User: What surface does this minibinder cover on its target, a ferrous iron transporter FeoA-like domain-containing protein from Cyanophyceae?

Target: MNKIVRTYLRELPVGAIGYIVGYDKIFKGYQGKLLAMGLTPGTQFIVIRQASKYWPIILEVRGNLIKLTQPEADALCIEEED

Starting binder: SPLIRQLVREAKQFMRRAAARARKKYGSAEEVIRAVRKQYQKFIELMQNEELKRGVQKQLDEVLAEIGA

Structure prediction before any mutation:
Amino acid sequence: MNKIVRTYLRELPVGAIGYIVGYDKIFKGYQGKLLAMGLTPGTQFIVIRQASKYWPIILEVRGNLIKLTQPEADALCIEEED
Amino acid sequence: SPLIRQLVREAKQFMRRAAARARKKYGSAEEVIRAVRKQYQKFIELMQNEELKRGVQKQLDEVLAEIGA
């Protein structure tokens, strides 16, 4: 069986470019907050700070720096752009 | 801003690590410079925050100069 491997935002390095494709239903309570932050399906993001030693993760989206805690970041379903 | 300066310093460290990896792969400083520049070109091009973009571009230029030294 090939396991479907989900890429988590917290795994992406600084410099990574990606897109939001949806929301994880386990983190359903965060969807409204993420929408209000402008993190909607189809949105491109750039990773400015990776989740290594430090939270929050910081993305740039349309010129804005967006700070995400771990549950907020894990609620995002994303695809990395190569 | 203090946050942007911190983020710029963090990005520089990632660029230095990328340069170290490229030196293991390529035989000349010129090839290493081209590889590192290409790796971060789209990242910087897509930035719209001007203070951050200028800071990150400056750090990339400094890392590339270190490779050529």

Advisor: Its three helices cover a hydrophobic patch on the target's strands, including I17, I46, I48 and I58, bordered by the charged target residues R49, E60, R62 and E81. All structures and outcomes here are computed rather than measured, so real binding may differ.

User: Taking the best design so far as the incumbent, what does the binder substitution F43Y do?

Advisor: It is predicted to diminish binding. F43, in helix 2, rests against target G15, I46 and I48. Tyrosine loses I48, and binder L46 loses target I46, suggesting that the added hydroxyl fits poorly here.

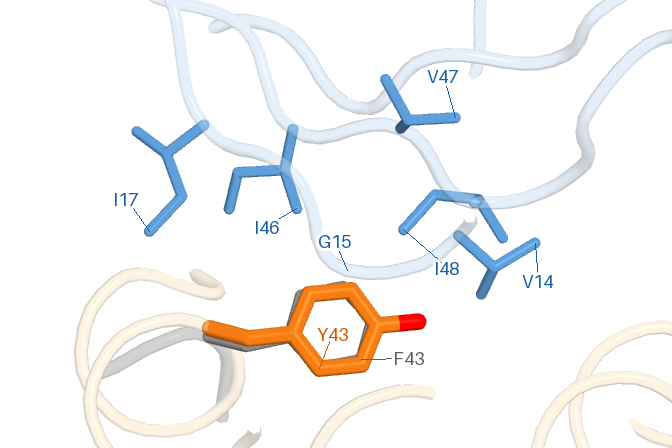
F43Y near target G15, I46 and I48, with the old side chain gray, the new one orange and target residues blue. Throughout, dashed lines are the polar contacts of just the one model drawn; a bond that most other predictions lack is treated as absent in the text.

User: What about E10Y?

Advisor: Predicted affinity falls sharply. E10, in helix 1, forms a salt bridge with target R49, which neutral tyrosine cannot replace. The variant has no reliable placement on the target.

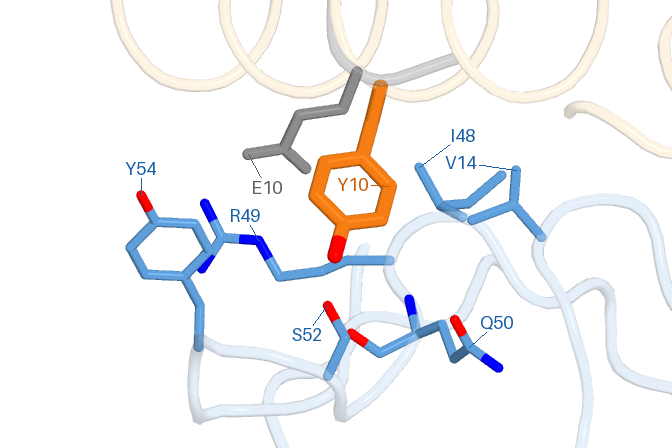
E10Y laid onto the earlier design's pose, near target R49, Q50 and Y54.

User: And L7F with L46F?

Advisor: The pair scores far below the incumbent. L7 in helix 1 nestles against target I48, R49 and I58, while L46 in helix 2 meets target I17 and I46. With both enlarged, the binding mode is uncertain, and this variant cannot separate their effects.

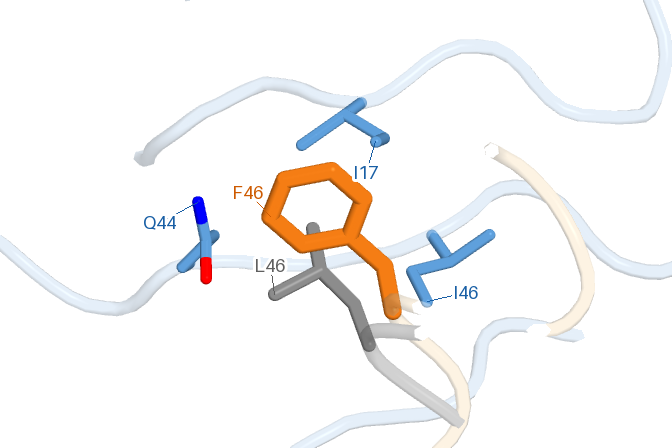
L46F beside target I17, Q44 and I46.

User: How does K42I fare?

Advisor: Predicted binding is weaker. K42, in helix 2, lies against target I17 and pairs its charge with target E81. Isoleucine offers only hydrocarbon, which may explain the drop, though its own contacts are unresolved.

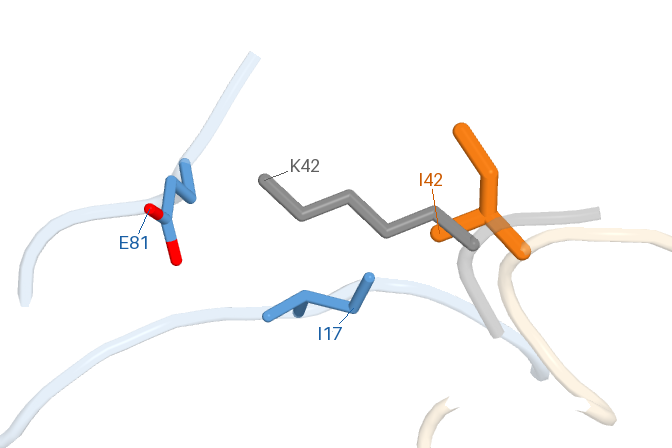
K42I beside target I17 and E81.

User: What does L46F do alone?

Advisor: It scores about level with the incumbent, which stays. Phenylalanine keeps target I17 but loses target I46, while binder K42 trades its contacts for a hydrogen bond to the backbone of target D82. The earlier pair's loss therefore probably comes from L7F or the combination.

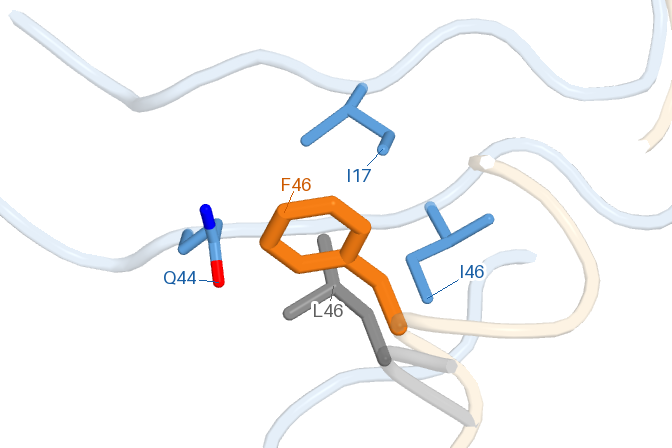
L46F near target I17, Q44 and I46.

User: And E10G?

Advisor: Predicted affinity falls. Glycine gives up the salt bridge to target R49 and makes no lasting contact. Its flexibility may also loosen helix 1.

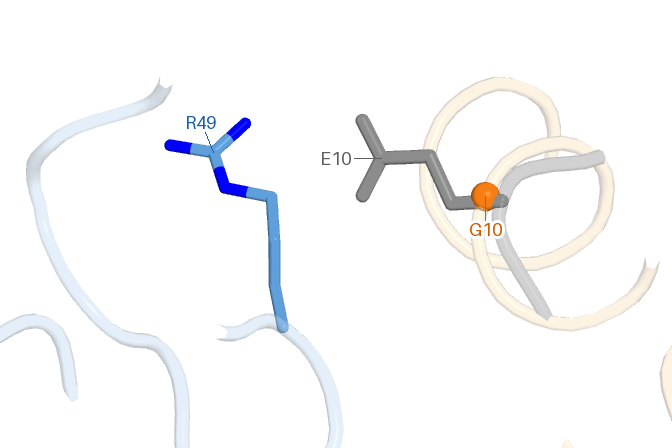
E10G beside target R49.

User: What happens with Q48D?

Advisor: It is expected to be a much weaker binder. Q48, in the loop after helix 2, has a backbone hydrogen bond with target E60 and leans on target R62. The variant cannot be placed with confidence; perhaps E60 repels the new negative charge.

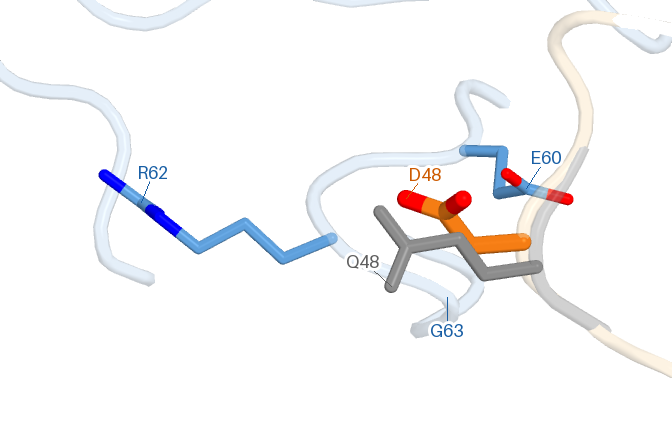
Q48D near target E60, R62 and G63.

User: And its neighbor, M47N?

Advisor: It is predicted to diminish binding greatly. Loop residue M47 only grazes target I46, I48 and E60, and the variant's pose is uncertain. Such light contacts do not explain so large a loss.

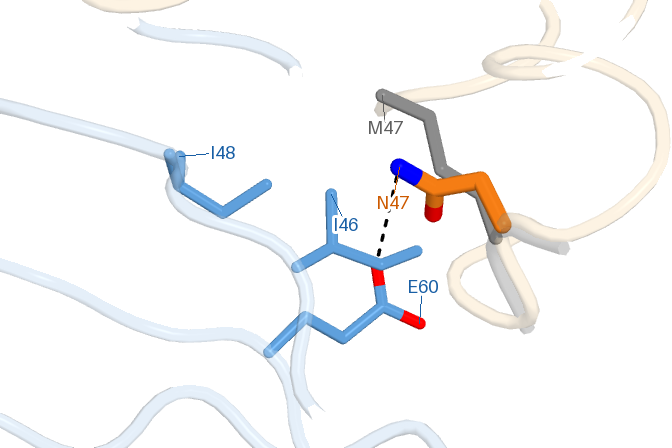
M47N near target I46, I48 and E60.

User: What about L7Q?

Advisor: It scores far below the incumbent. Leucine's fit against target I48, R49 and I58 gives way to an unresolved interface. A polar amide probably suits this largely greasy site poorly.

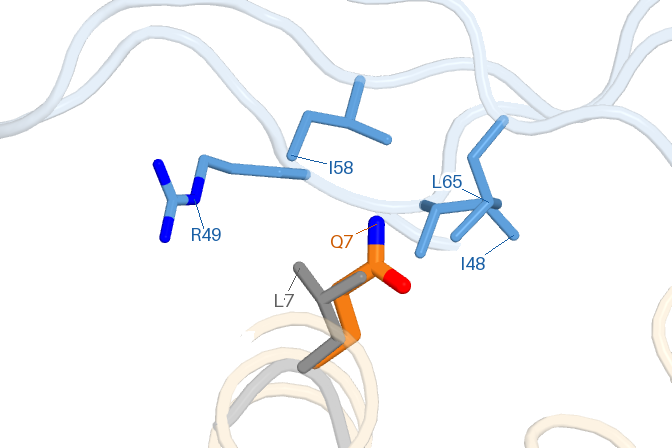
L7Q laid onto the earlier design's pose, near target I48, R49, I58 and L65.

User: How does F43A fare?

Advisor: Predicted affinity rises sharply, and this variant becomes the incumbent. Alanine keeps target G15 and exchanges target I46 and I48 for I17. Binder M47 now settles on target I46, and binder N49 meets target E60 and hydrogen-bonds to the backbone of target G63. Binder F14 and L46 lose target Q50 and I46, respectively. Given the tyrosine result, a ring at 43 probably crowds the interface, while a methyl lets the loop move closer.

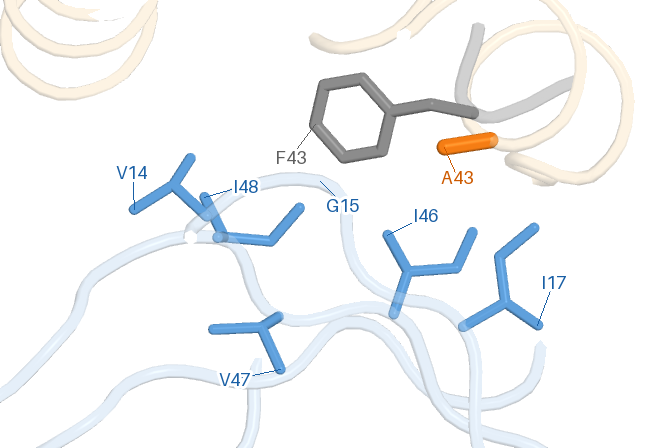
F43A near target G15, I17, I46 and I48.

User: With F43A carried forward, what do E10D and L52S do?

Advisor: Predicted binding is far weaker. E10 pairs with target R49, and L52 in helix 3 covers target I48. Aspartate shortens the reach and serine removes hydrophobic surface. Either could matter, and no dependable pose emerges.

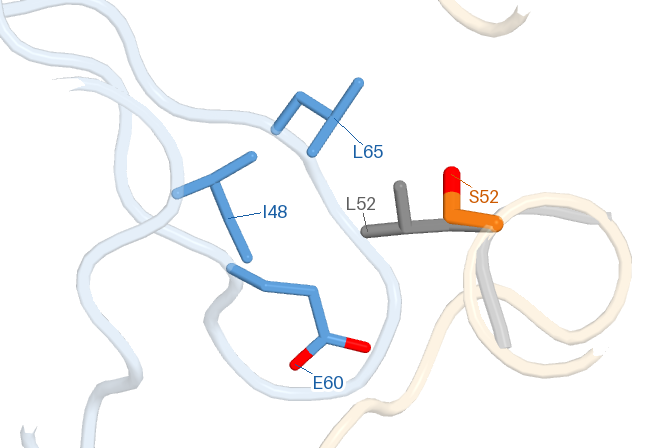
L52S laid onto the earlier design's pose, near target I48, E60 and L65.

User: And E10K?

Advisor: It scores below the incumbent. Lysine replaces the salt bridge to target R49 with a like charge and finds no stable partner. The substitutions here are consistent with a preference for glutamate.

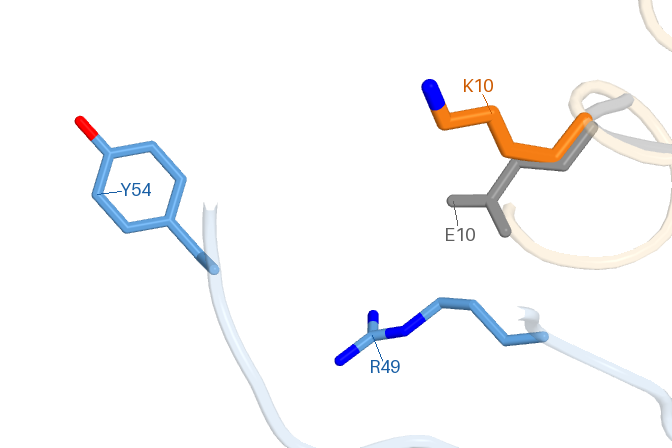
E10K near target R49 and Y54.

User: What about L46Y with L52Y?

Advisor: Predicted affinity falls steeply. The leucines touch target I17 and I48, respectively, whereas the tyrosines have no trustworthy placement. Larger rings with polar tips may fit badly at either site.

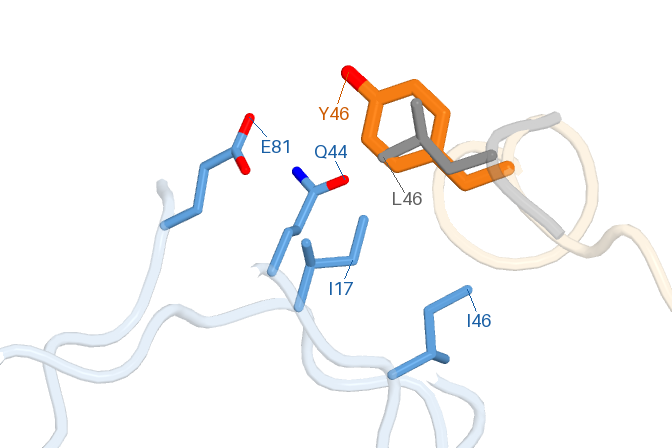
L46Y near target I17, Q44, I46 and E81.

User: And K42W with Q48N?

Advisor: This is expected to be a far weaker binder. In the incumbent, K42 meets target I17, and Q48 engages target E60 and R62. The variant's arrangement is unclear, and the bulky indole, the shorter amide or both could be responsible.

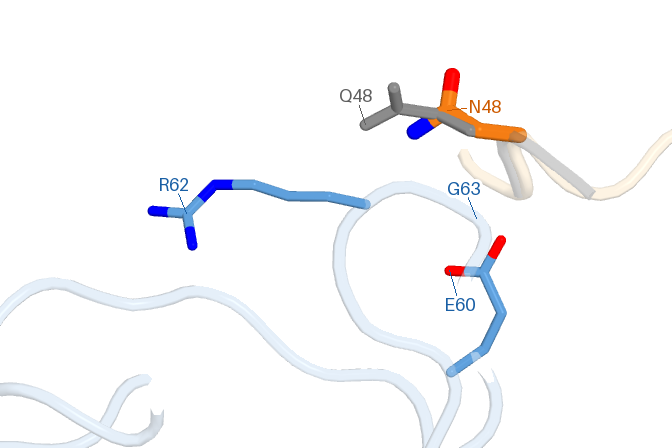
Q48N near target E60, R62 and G63.

User: What do F14G and L52V do?

Advisor: They are predicted to diminish binding greatly. F14, in helix 1, rests on target V14, a contact that glycine loses. Valine at 52 meets target L65 instead of I48. Both substitutions give up a hydrophobic contact, and both new residues favor helices less, so the cause may be shared.

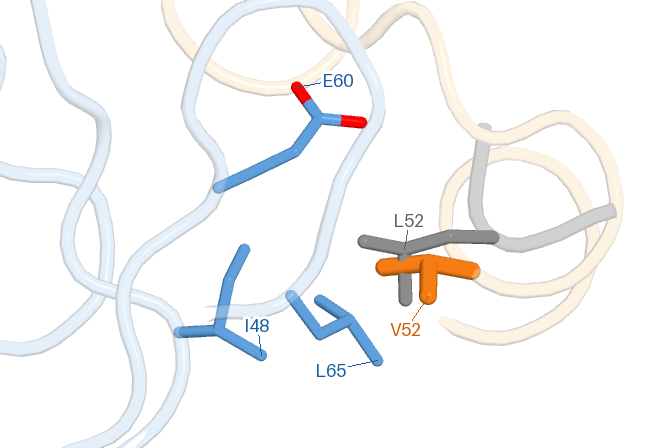
L52V near target I48, E60 and L65.

User: How about K42H with L52Y?

Advisor: The pair scores far below the incumbent. The old side chains contact target I17 and I48, but the new ones cannot be located reliably. Both variants containing L52Y fare poorly, which casts suspicion on it without isolating it.

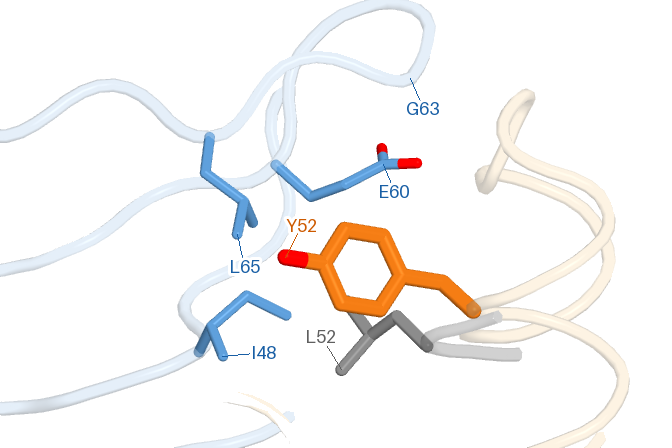
L52Y laid onto the earlier design's pose, near target I48, E60, G63 and L65.

User: And L46P with L52A?

Advisor: Predicted binding is much weaker. The leucines that cover target I17 and I48 are gone, and the docking is uncertain. Proline may disrupt the end of helix 2, and alanine may be too short to reach target I48.

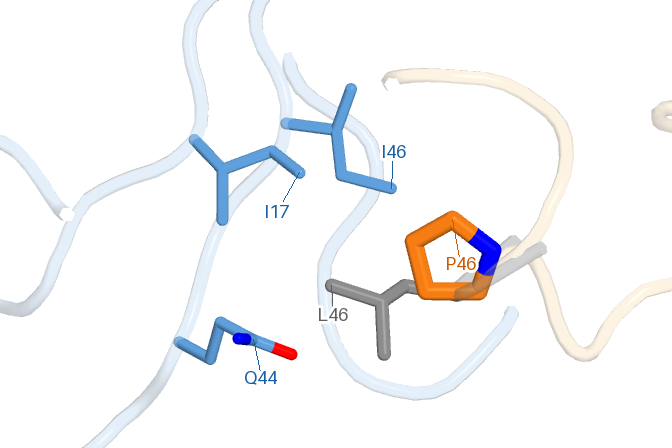
L46P near target I17, Q44 and I46.

User: What does Y40F do?

Advisor: It is predicted to boost binding, and joins F43A in the incumbent. This helix 2 position only brushes target V14 with either ring, so the contacts do not explain why removing the hydroxyl helps.

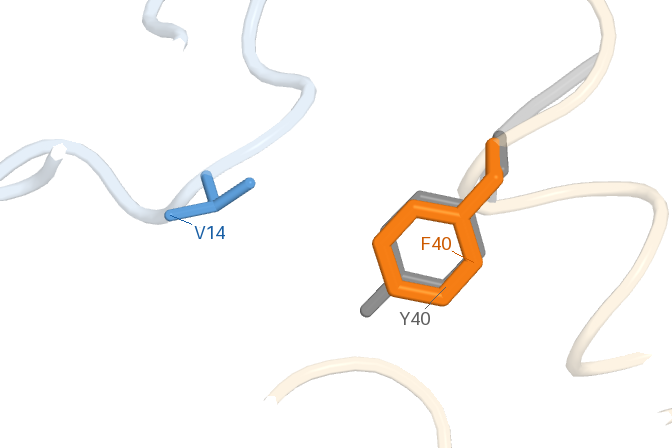
Y40F beside target V14.

User: And F14A with V56F?

Advisor: Predicted affinity rises, and both are kept. Alanine at 14 retains target V14 but loses target P13. In helix 3, V56 has no persistent target contact, whereas phenylalanine reaches target I48. Binder F40 now presses on target V14 and binder Q39 hydrogen-bonds to its backbone, while binder I4 loses target L65. Added hydrophobic cover on target I48 is a plausible benefit, but neither substitution is tested alone.

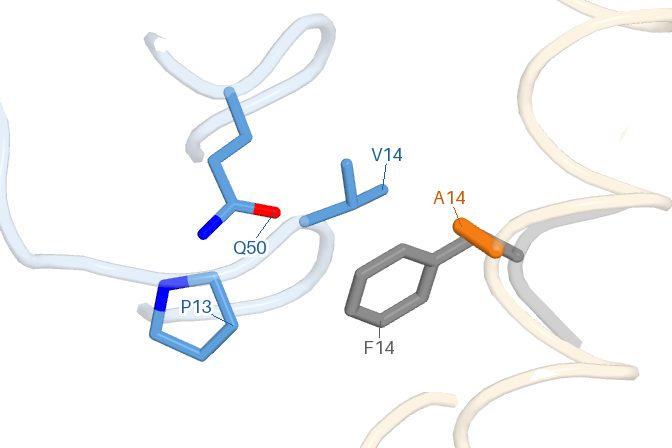
F14A near target P13, V14 and Q50.

User: Which design is best overall?

Advisor: The variant carrying F14A, Y40F, F43A and V56F. It has a confidently modelled interface and is expected to be a far stronger binder than the start.

Final binder: SPLIRQLVREAKQAMRRAAARARKKYGSAEEVIRAVRKQFQKAIELMQNEELKRGFQKQLDEVLAEIGA

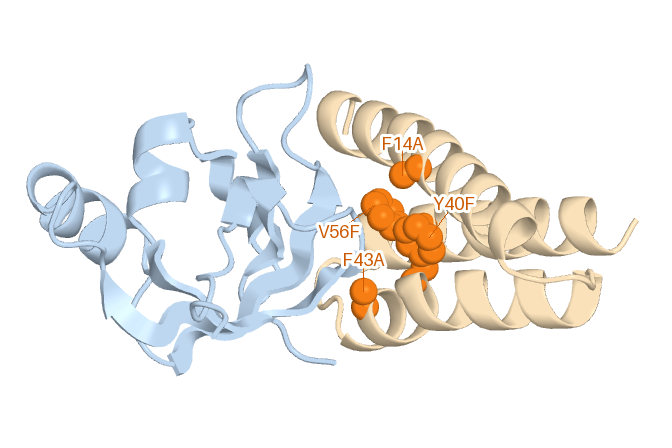
The final complex, with the target pale blue, the binder pale orange and side chains that differ from the start as orange spheres.

User: What does this target want from a binder?

Advisor: The predictions favor hydrophobic cover over the target's strands: binder L7, L52 and F56 around target I48, binder L3 and L7 on target L65, binder M47 on target I46, and leucine at binder 46 against target I17, where phenylalanine is tolerated in the starting design. The clearest gain comes from a small side chain at binder 43, facing target G15. Beside target V14, they favor phenylalanine over tyrosine at binder 40, and accept alanine at binder 14 alongside F56.

At the rim, they favor binder E10 opposite target R49, binder K42 by target I17 and E81, and a loop whose Q48 and N49 hydrogen-bond with target E60.

They argue against an aromatic ring at binder 43, polar replacements for L7 or M47, aspartate at 48, and removing the charge at 10 or 42. Replacing L52 also looks risky, though that evidence comes entirely from paired substitutions.